The target is an N-acetyltransferase family protein from Vibrio.

Target sequence: SLFSSTTKYQLYVATENGVLLGFACSQQYRAISAFDDTVEVTVYLAQEAKGKGLGSKLYTQLFSSIRAYGVHRVLSGVALPNDASVALHKRFGFREVGVFNEYAKKHGQYISSVWLEKAFNVESAL

Starting nanobody, numbered sequentially along the chain: QVQLQESGGGLVQAGGSLRLSCAASGTTYKPEAMGWYRQAPGKERELVAGITSRGVPLYADSVKGRFTISRDNAKNTVYLQMNSLKPEDTAVYYCAVLFLPDPRSGGTPTYWGQGTQVTVSS

Computed backbone of the complex, before any changes:
Amino acid sequence: SLFSSTTKYQLYVATENGVLLGFACSQQYRAISAFDDTVEVTVYLAQEAKGKGLGSKLYTQLFSSIRAYGVHRVLSGVALPNDASVALHKRFGFREVGVFNEYAKKHGQYISSVWLEKAFNVESAL
Amino acid sequence: QVQLQESGGGLVQAGGSLRLSCAASGTTYKPEAMGWYRQAPGKERELVAGITSRGVPLYADSVKGRFTISRDNAKNTVYLQMNSLKPEDTAVYYCAVLFLPDPRSGGTPTYWGQGTQVTVSS
């Protein structure tokens, strides 16, 4: 099946019969070395795949695979409204940091995002 | 509307190399993920390689170590360098936008190219 990179930046996809159901990834937050221990994560589910626990499966796999690579903080921006995604992130130990109001524009509409943060490997160190 | 144009397919002997290219147009937004799928006759379409907007790659086990995916965000173009080709790599290869960000709907549907034939002779 599918195999991701062996670094803190990884991509997992879920497919069924060749059709993409969703993905999750960890990516560089900023191309500035001060942020090297911070990753940004994204999870996306196709409409047909929502409500089936797939986001949890993808995040479980992603976080398990990046645990060894010195990740200190994990950030995620969630476009609003999206209560399901916010709930998923909170289940994985993210806490809301704040909302950027109308900071993106798509298809002629301004979009707000809530940003969430997860402390990573902190509980293992304590 | 997103349009995908593949190029670079063809006939090659086993052990040879090809480089596929796919240019995306019709969008001002950078796709979160792009990739390559392939479909051999009588088989289901399978993901070959994917890459995120910030360059995180993913490969099918069958191509790991032989294929390299890359992208040029300035040109909205994704590449698949295919080395050490085998007859079982013979397929139509499709470029795909795996996900365009859409903050309101939670995502954008997958877009596909028309496909480019890769034939590896023994």
């Amino acid at each position: 099946s599918l195999f991701s990179s062996t670094t803190k930046y990884q991509l997992y996809v879920a497919t069924e019969n060749g059709v993409l159901l969703g993905f999750a990834c960890s990516q560089q937050y900023r191309a500035i070395s001060a942020f090297d221990d911070t990753v940004e994560v994204t999870v996306y589910l196709a409409q047909e795949a929502k409500g089936k626990g797939l986001g949890s499966k993808l995040y479980t796999q992603l976080f398990s695979s990046i645990r060894a690579y010195g990740v200190h903080r994990v950030l995620s921006g969630v476009a609003l409204p999206n209560d399901a995604s916010v709930a998923l992130h909170k289940r994985f130990g993210f806490r809301e940091v704040g909302v950027f109001n109308e900071y993106a524009k798509k298809h002629g509409q301004y979009i707000s995002s809530v940003w969430l943060e997860k402390a990573f490997n902190v509980e293992s160190a304590l | 509307q997103v349009q995908l144009q593949e190029s670079g397919g063809g006939l090659v002997q086993a052990g040879g190399s090809l480089r596929l290219s796919c240019a995306a147009s019709g969008t001002t937004y950078k796709p979160e993920a792009m990739g390559w799928y392939r479909q051999a006759p009588g088989k289901e379409r399978e993901l070959v390689a994917g890459i995120t907007s910030r360059g995180v790659p993913l490969y099918a086990d069958s191509v790991k170590g032989r294929f390299t995916i890359s992208r040029d965000n300035a040109k909205n173009t994704v590449y698949l360098q295919m080395n050490s080709l085998k007859p079982e790599d013979t397929a139509v290869y499709y470029c795909a936008v795996l996900f365009l960000p859409d903050p309101r709907s939670g995502g954008t549907p997958t877009y596909w190219g028309q496909g480019t034939q890769v034939t590896v002779s023994s």

Every structure and binding outcome here comes from computation rather than experiment.

The first variant combined Val56Ile, Pro57Ala and Pro101Thr, and computed against the starting nanobody, the initial template, it was strongly negative for binding. In the binder's CDR2, Val56 had rested against target Tyr9, Gln10 and Gln27, while both prolines only grazed the target. The variant could not be placed reliably, and no single mutation could be blamed.

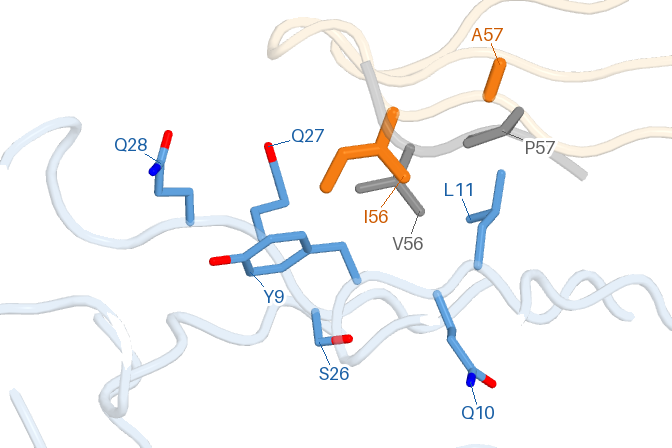
Val56Ile and Pro57Ala near target Tyr9, Gln10 and Gln27, with old side chains gray, new ones orange and target residues blue. Throughout, dashed lines are the polar contacts of just the one model drawn; some don't hold up in repeat predictions, and the text doesn't count them.

Taken on its own, Leu58Phe was predicted to disfavor binding. The CDR2 leucine had nestled among target Leu2, Phe3, Ser4, Leu11 and Val13, whereas phenylalanine gave no dependable complex. Both are hydrophobic, so the ring's size or shape was the likelier problem.

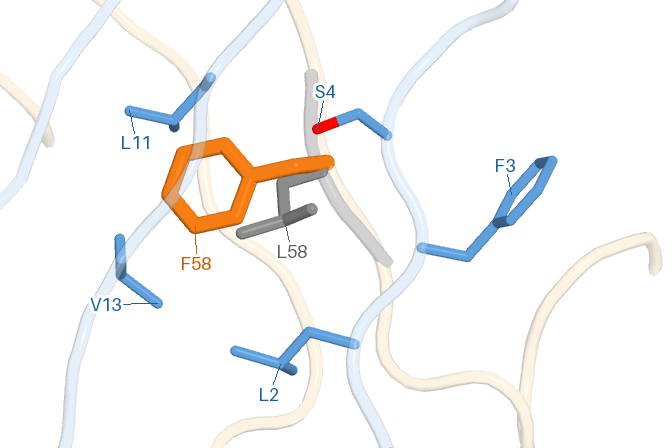
Leu58Phe overlaid on the template's pose, among target Leu2, Phe3, Leu11 and Val13.

The Val56Met mutant was expected to bind far less avidly than the template. With no convincing arrangement, its contacts could not be read, but a long, flexible side chain may have fitted poorly where compact valine met target Tyr9, Gln10 and Gln27.

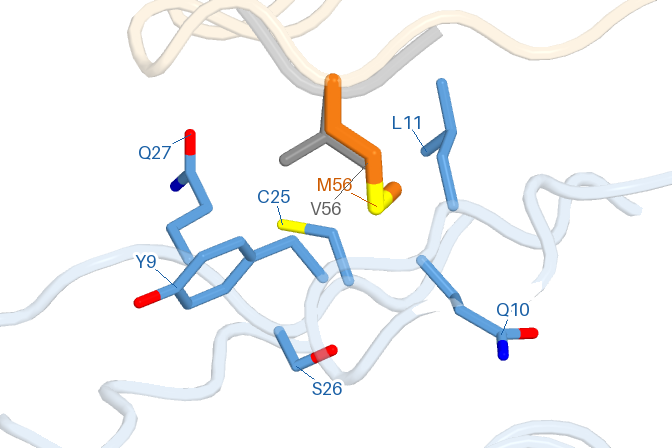
Val56Met overlaid on the template's pose, beside target Tyr9, Gln10 and Gln27.

When Val56Leu, Gly107Trp and Thr108Ile were made together, predicted binding was poorer. Besides replacing the CDR2 valine, they added a large ring at a CDR3 glycine with no lasting contact and altered a threonine whose backbone had hydrogen-bonded to target Tyr44. The resulting pose was too uncertain to reveal a cause.

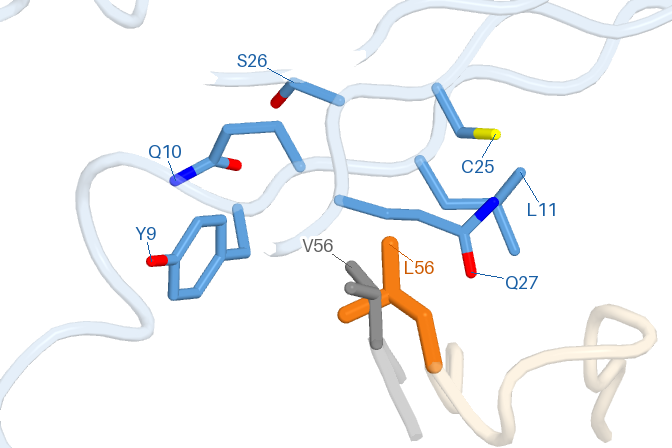
Val56Leu beside target Tyr9, Gln10 and Gln27.

With Gly50Glu, Val56Ala and Gly106Leu, the modelled association deteriorated sharply. Binder Gly50 had brushed target Leu11, and binder Gly106 had skimmed target Tyr44, Leu45, Lys50 and Asn82. No trustworthy complex emerged. A charge beside a hydrophobic residue, reduced packing at position 56 or a stiffer CDR3 could each have contributed.

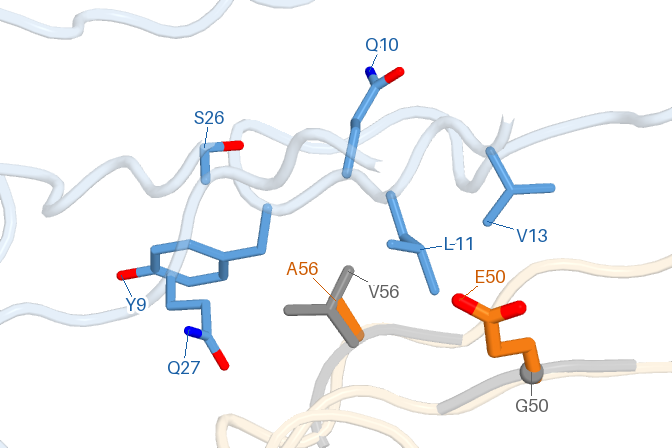
Val56Ala and Gly50Glu overlaid on the template's pose, near target Tyr9, Leu11 and Val13.

Computed against the template, Leu98Asn was strongly negative for binding. This CDR3 leucine had leaned on target Leu20, and the mutant had no well-defined placement. Asparagine is similar in size but polar, which suggested that the contact depended on hydrophobic character.

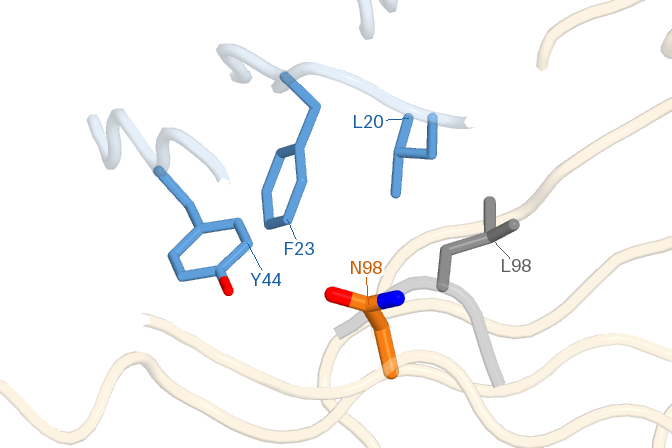
Leu98Asn overlaid on the template's pose, near target Leu20, Phe23 and Tyr44.

By itself, Ala33Phe was predicted to favor binding greatly, and this variant became the template. The CDR1 alanine had made no consistent contact, but phenylalanine reached target Leu11, Val13, Leu20 and Phe23, probably covering a hydrophobic patch on the strands that a methyl group could not.

Elsewhere, binder framework residues Tyr37 and Arg45 gained hydrogen bonds to target Thr15 and the Gly18 backbone, respectively, and binder Leu100 met target Tyr44. In exchange, target Gln27 lost its hydrogen bond to the binder's Arg54 backbone and its packing with binder Val56.

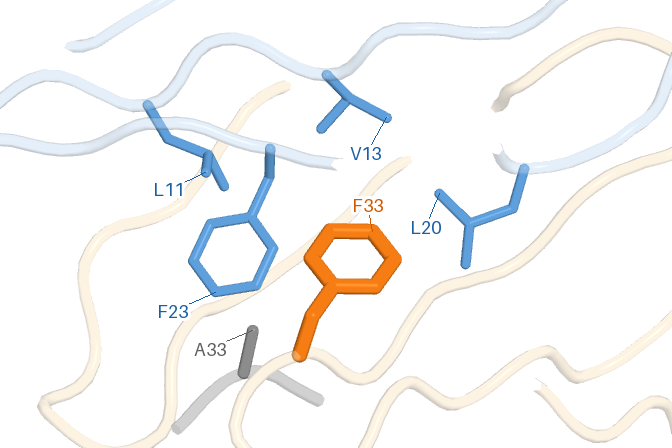
Ala33Phe among target Leu11, Val13, Leu20 and Phe23.

The mutant carrying Glu32Leu, Leu100Gly and Thr108Val was expected to bind more avidly, and all three mutations entered the template. In CDR1, Leu32 kept glutamate's contacts with target Phe23 and Tyr44. In CDR3, Gly100 gave up packing with target Tyr44 and a backbone hydrogen bond to target Lys106, which it now only grazed. Binder Val108 traded threonine's hydrogen bond to the target's Leu45 backbone for packing against Leu45 and Ala46. Swapping a hydroxyl for a methyl plausibly suited those nonpolar neighbors, though this variant could not apportion the credit.

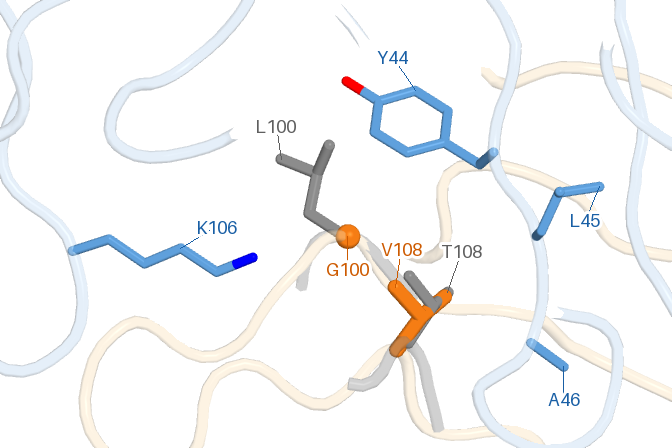
Thr108Val and Leu100Gly with target Tyr44, Leu45, Ala46 and Lys106.

When Pro57Thr was made, predicted binding was comparable, and the template kept proline. Either residue made only glancing contact with target Leu11, consistent with a peripheral role. Binder Val56 regained its contact with target Gln27 without evident benefit.

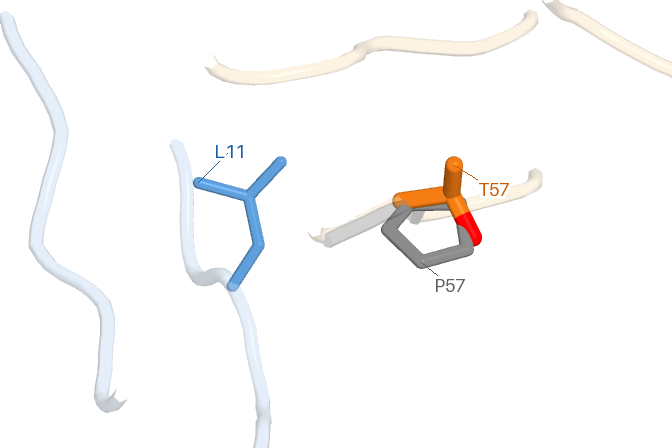
Pro57Thr beside target Leu11.

With Leu32Glu, the modelled association improved, so the original glutamate returned to the template. Both side chains lay against target Phe23 and Tyr44, so local contacts did not explain the preference. Binder Leu58 and Leu98 picked up target Phe3 and Tyr44, respectively, while binder Thr52 and Pro103 released target Phe23 and His107. The reversion implied that the earlier triple mutant owed its gain to Leu100Gly, Thr108Val or both.

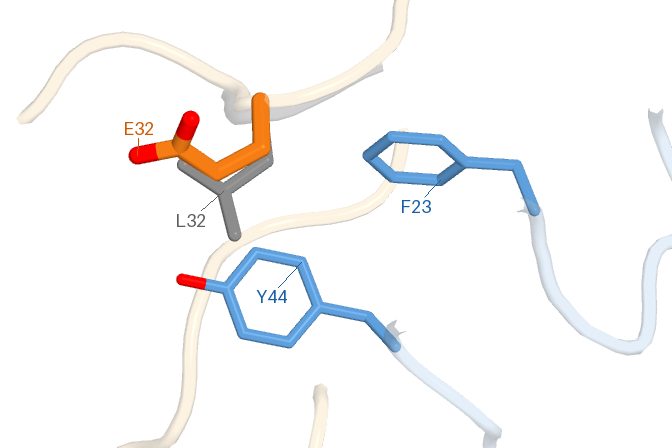
Leu32Glu beside target Phe23 and Tyr44.

Computed against this template, Phe33Leu was flat for binding and was not retained. Leucine reached the same target residues, Leu11, Val13, Leu20 and Phe23, suggesting that the patch needed hydrophobic bulk but not necessarily an aromatic ring.

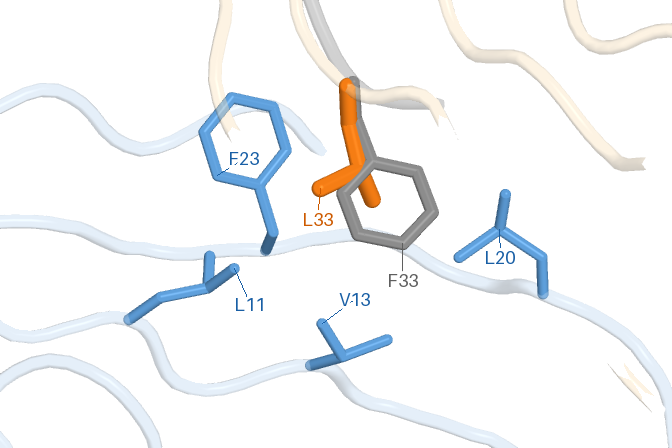
Phe33Leu among target Leu11, Val13, Leu20 and Phe23.

Taken alone, Gly50Tyr was predicted to disfavor binding heavily. The CDR2 glycine had sat just within reach of target Leu11, and tyrosine left the binder without a credible pose. There was probably no room for the ring, since light contact by a glycine need not mean empty space.

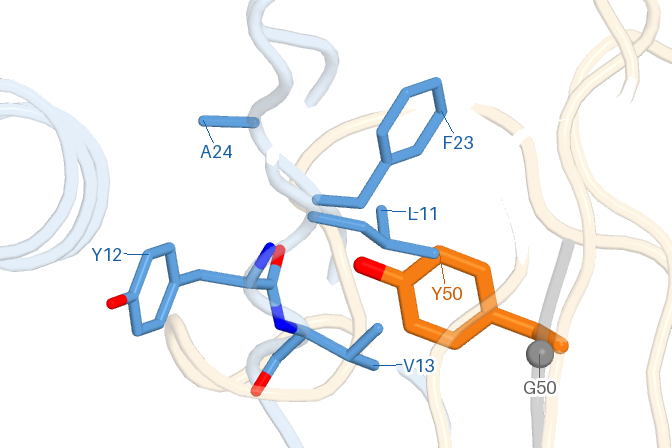
Gly50Tyr overlaid on the template's pose, near target Leu11, Val13 and Phe23.

The Tyr59Phe mutant was expected to bind much as the template did, and tyrosine stayed. This CDR2 position hydrogen-bonded to target Phe3 backbone to backbone, an interaction that survived removal of the side-chain hydroxyl. Binder Val56 also gained contact with target Leu11.

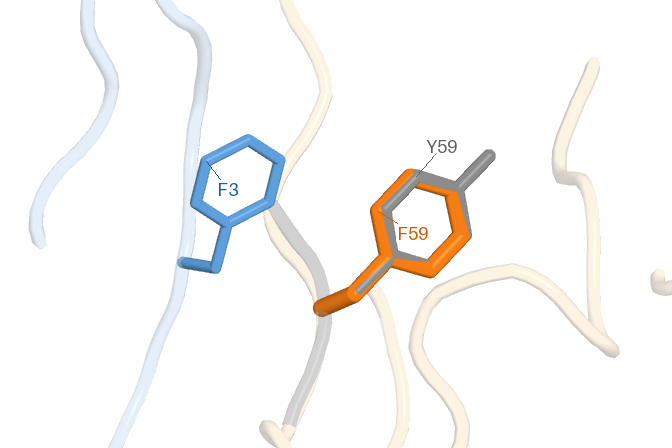
Tyr59Phe beside target Phe3.

When Phe33Asn was made, predicted binding was far poorer. The ring had covered target Leu11, Val13, Leu20 and Phe23, and no reliable complex was found with asparagine. Unlike leucine, a polar amide would shed water there with little hydrogen bonding in return, a likely reason for the difference.

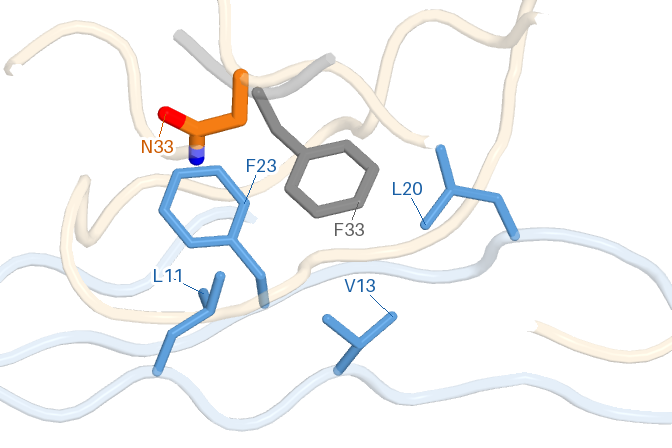
Phe33Asn overlaid on the template's pose, among target Leu11, Val13, Leu20 and Phe23.

With Gly50Leu, Leu58Tyr and Arg104Leu, the modelled association deteriorated greatly, and the binder shifted. Its Leu50 only skimmed target Leu11 and Val13, while its Tyr58 held those residues but lost target Leu2 and Phe3. In CDR3, Leu104 forfeited arginine's hydrogen bond and packing with target His107. Binder Tyr29 also let go of that histidine, and binder Glu32 left target Phe23. These widespread losses could not be traced to one mutation.

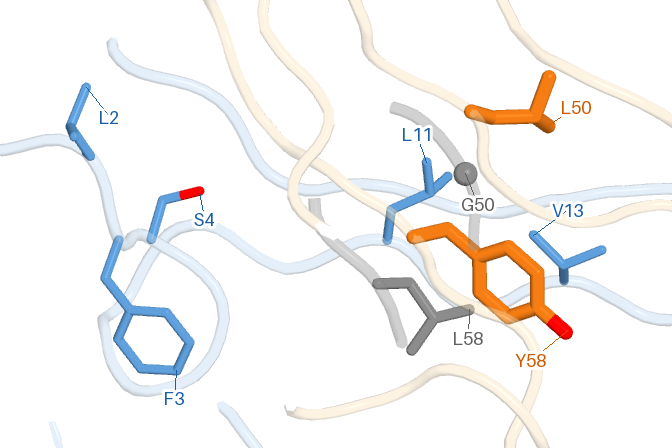
Leu58Tyr and Gly50Leu near target Leu2, Phe3, Leu11 and Val13.

Computed against the template, Tyr59Glu was flat for binding and was set aside. The backbone hydrogen bond to target Phe3 disappeared, as did binder Leu58's packing with target Leu2 and Phe3 and binder Thr52's hydrogen bond to target Gln27. New contacts from binder Thr52 to target Phe23 and binder Val56 to target Gln27 may have compensated, or the target's N-terminal segment may have contributed little.

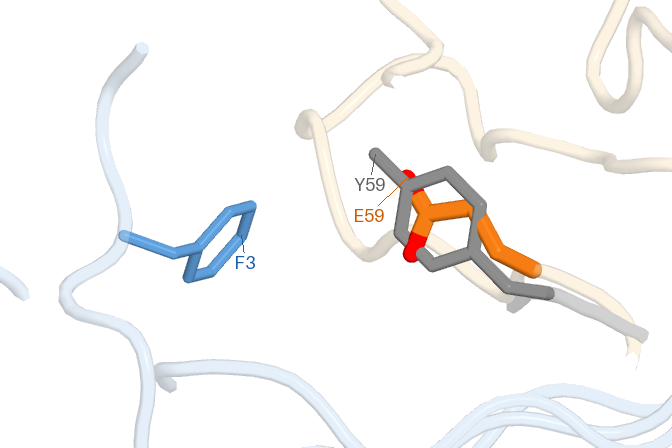
Tyr59Glu beside target Phe3.

Taken together, Leu58Asn, Gly100Leu and Pro101Ile were predicted to disfavor binding. Binder Asn58 retained only target Leu11, adding a hydrogen bond to its backbone, and binder Tyr59 and Asp61 lost their bonds to the target's N-terminal segment. Both mutated CDR3 positions lost backbone hydrogen bonds to target Lys106, with Leu100 now against target Tyr44 and Ile101 against target His107. Either loop could have been responsible.

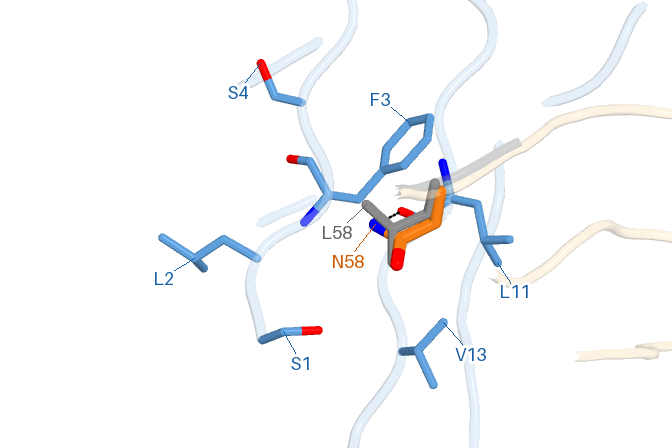
Leu58Asn near target Leu2, Phe3, Leu11 and Val13.

The Leu58Val mutant was expected to bind about as avidly as the template, which kept leucine. Valine held target Leu11 but no longer reached Leu2, Phe3 or Val13, suggesting that a smaller aliphatic contact sufficed here.

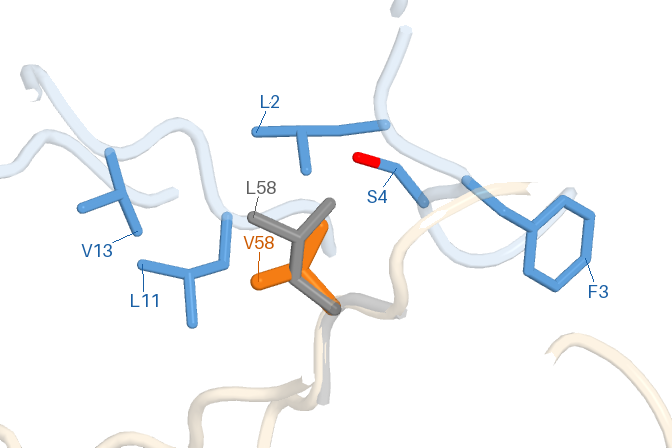
Leu58Val near target Leu2, Phe3, Leu11 and Val13.

The best design overall carried Ala33Phe, Leu100Gly and Thr108Val. It had a confidently modelled interface and was predicted to bind far better than the start.

Final sequence: QVQLQESGGGLVQAGGSLRLSCAASGTTYKPEFMGWYRQAPGKERELVAGITSRGVPLYADSVKGRFTISRDNAKNTVYLQMNSLKPEDTAVYYCAVLFGPDPRSGGVPTYWGQGTQVTVSS

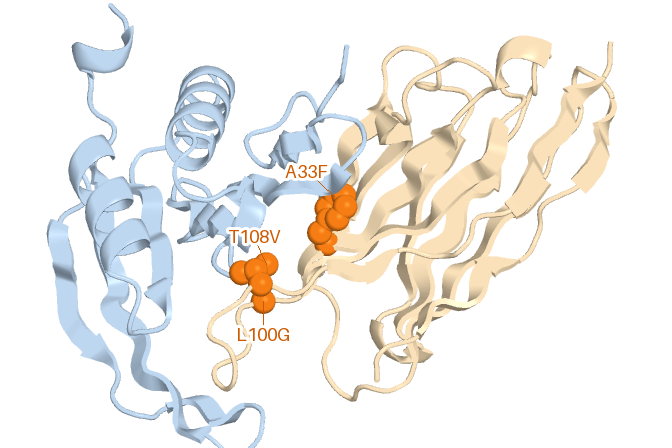
The final complex, with the target pale blue, the binder pale orange and side chains that differ from the start as orange spheres.

Above all, the predictions favored a binder that covered the target's hydrophobic strand residues Leu11, Val13, Leu20 and Phe23. That meant phenylalanine or leucine at binder position 33, supported by leucine at 98 and leucine or valine at 58. They also favored glutamate over leucine at 32, and Gly100 with Val108, whose separate contributions remained unresolved. Around this core, binder Arg54 formed a salt bridge with target Glu40, while binder Tyr29 and CDR3 engaged target Lys106 and His107, although these contacts were never tested singly.

Binder positions 57 and 59 tolerated the single substitutions tried. The predictions argued against asparagine at 33 or 98, an aromatic ring at 50 or 58, and methionine at 56. Every variant that replaced Gly50 or Val56 had poorer predicted binding, though most carried other mutations too, so glycine and valine remained the safest choices there.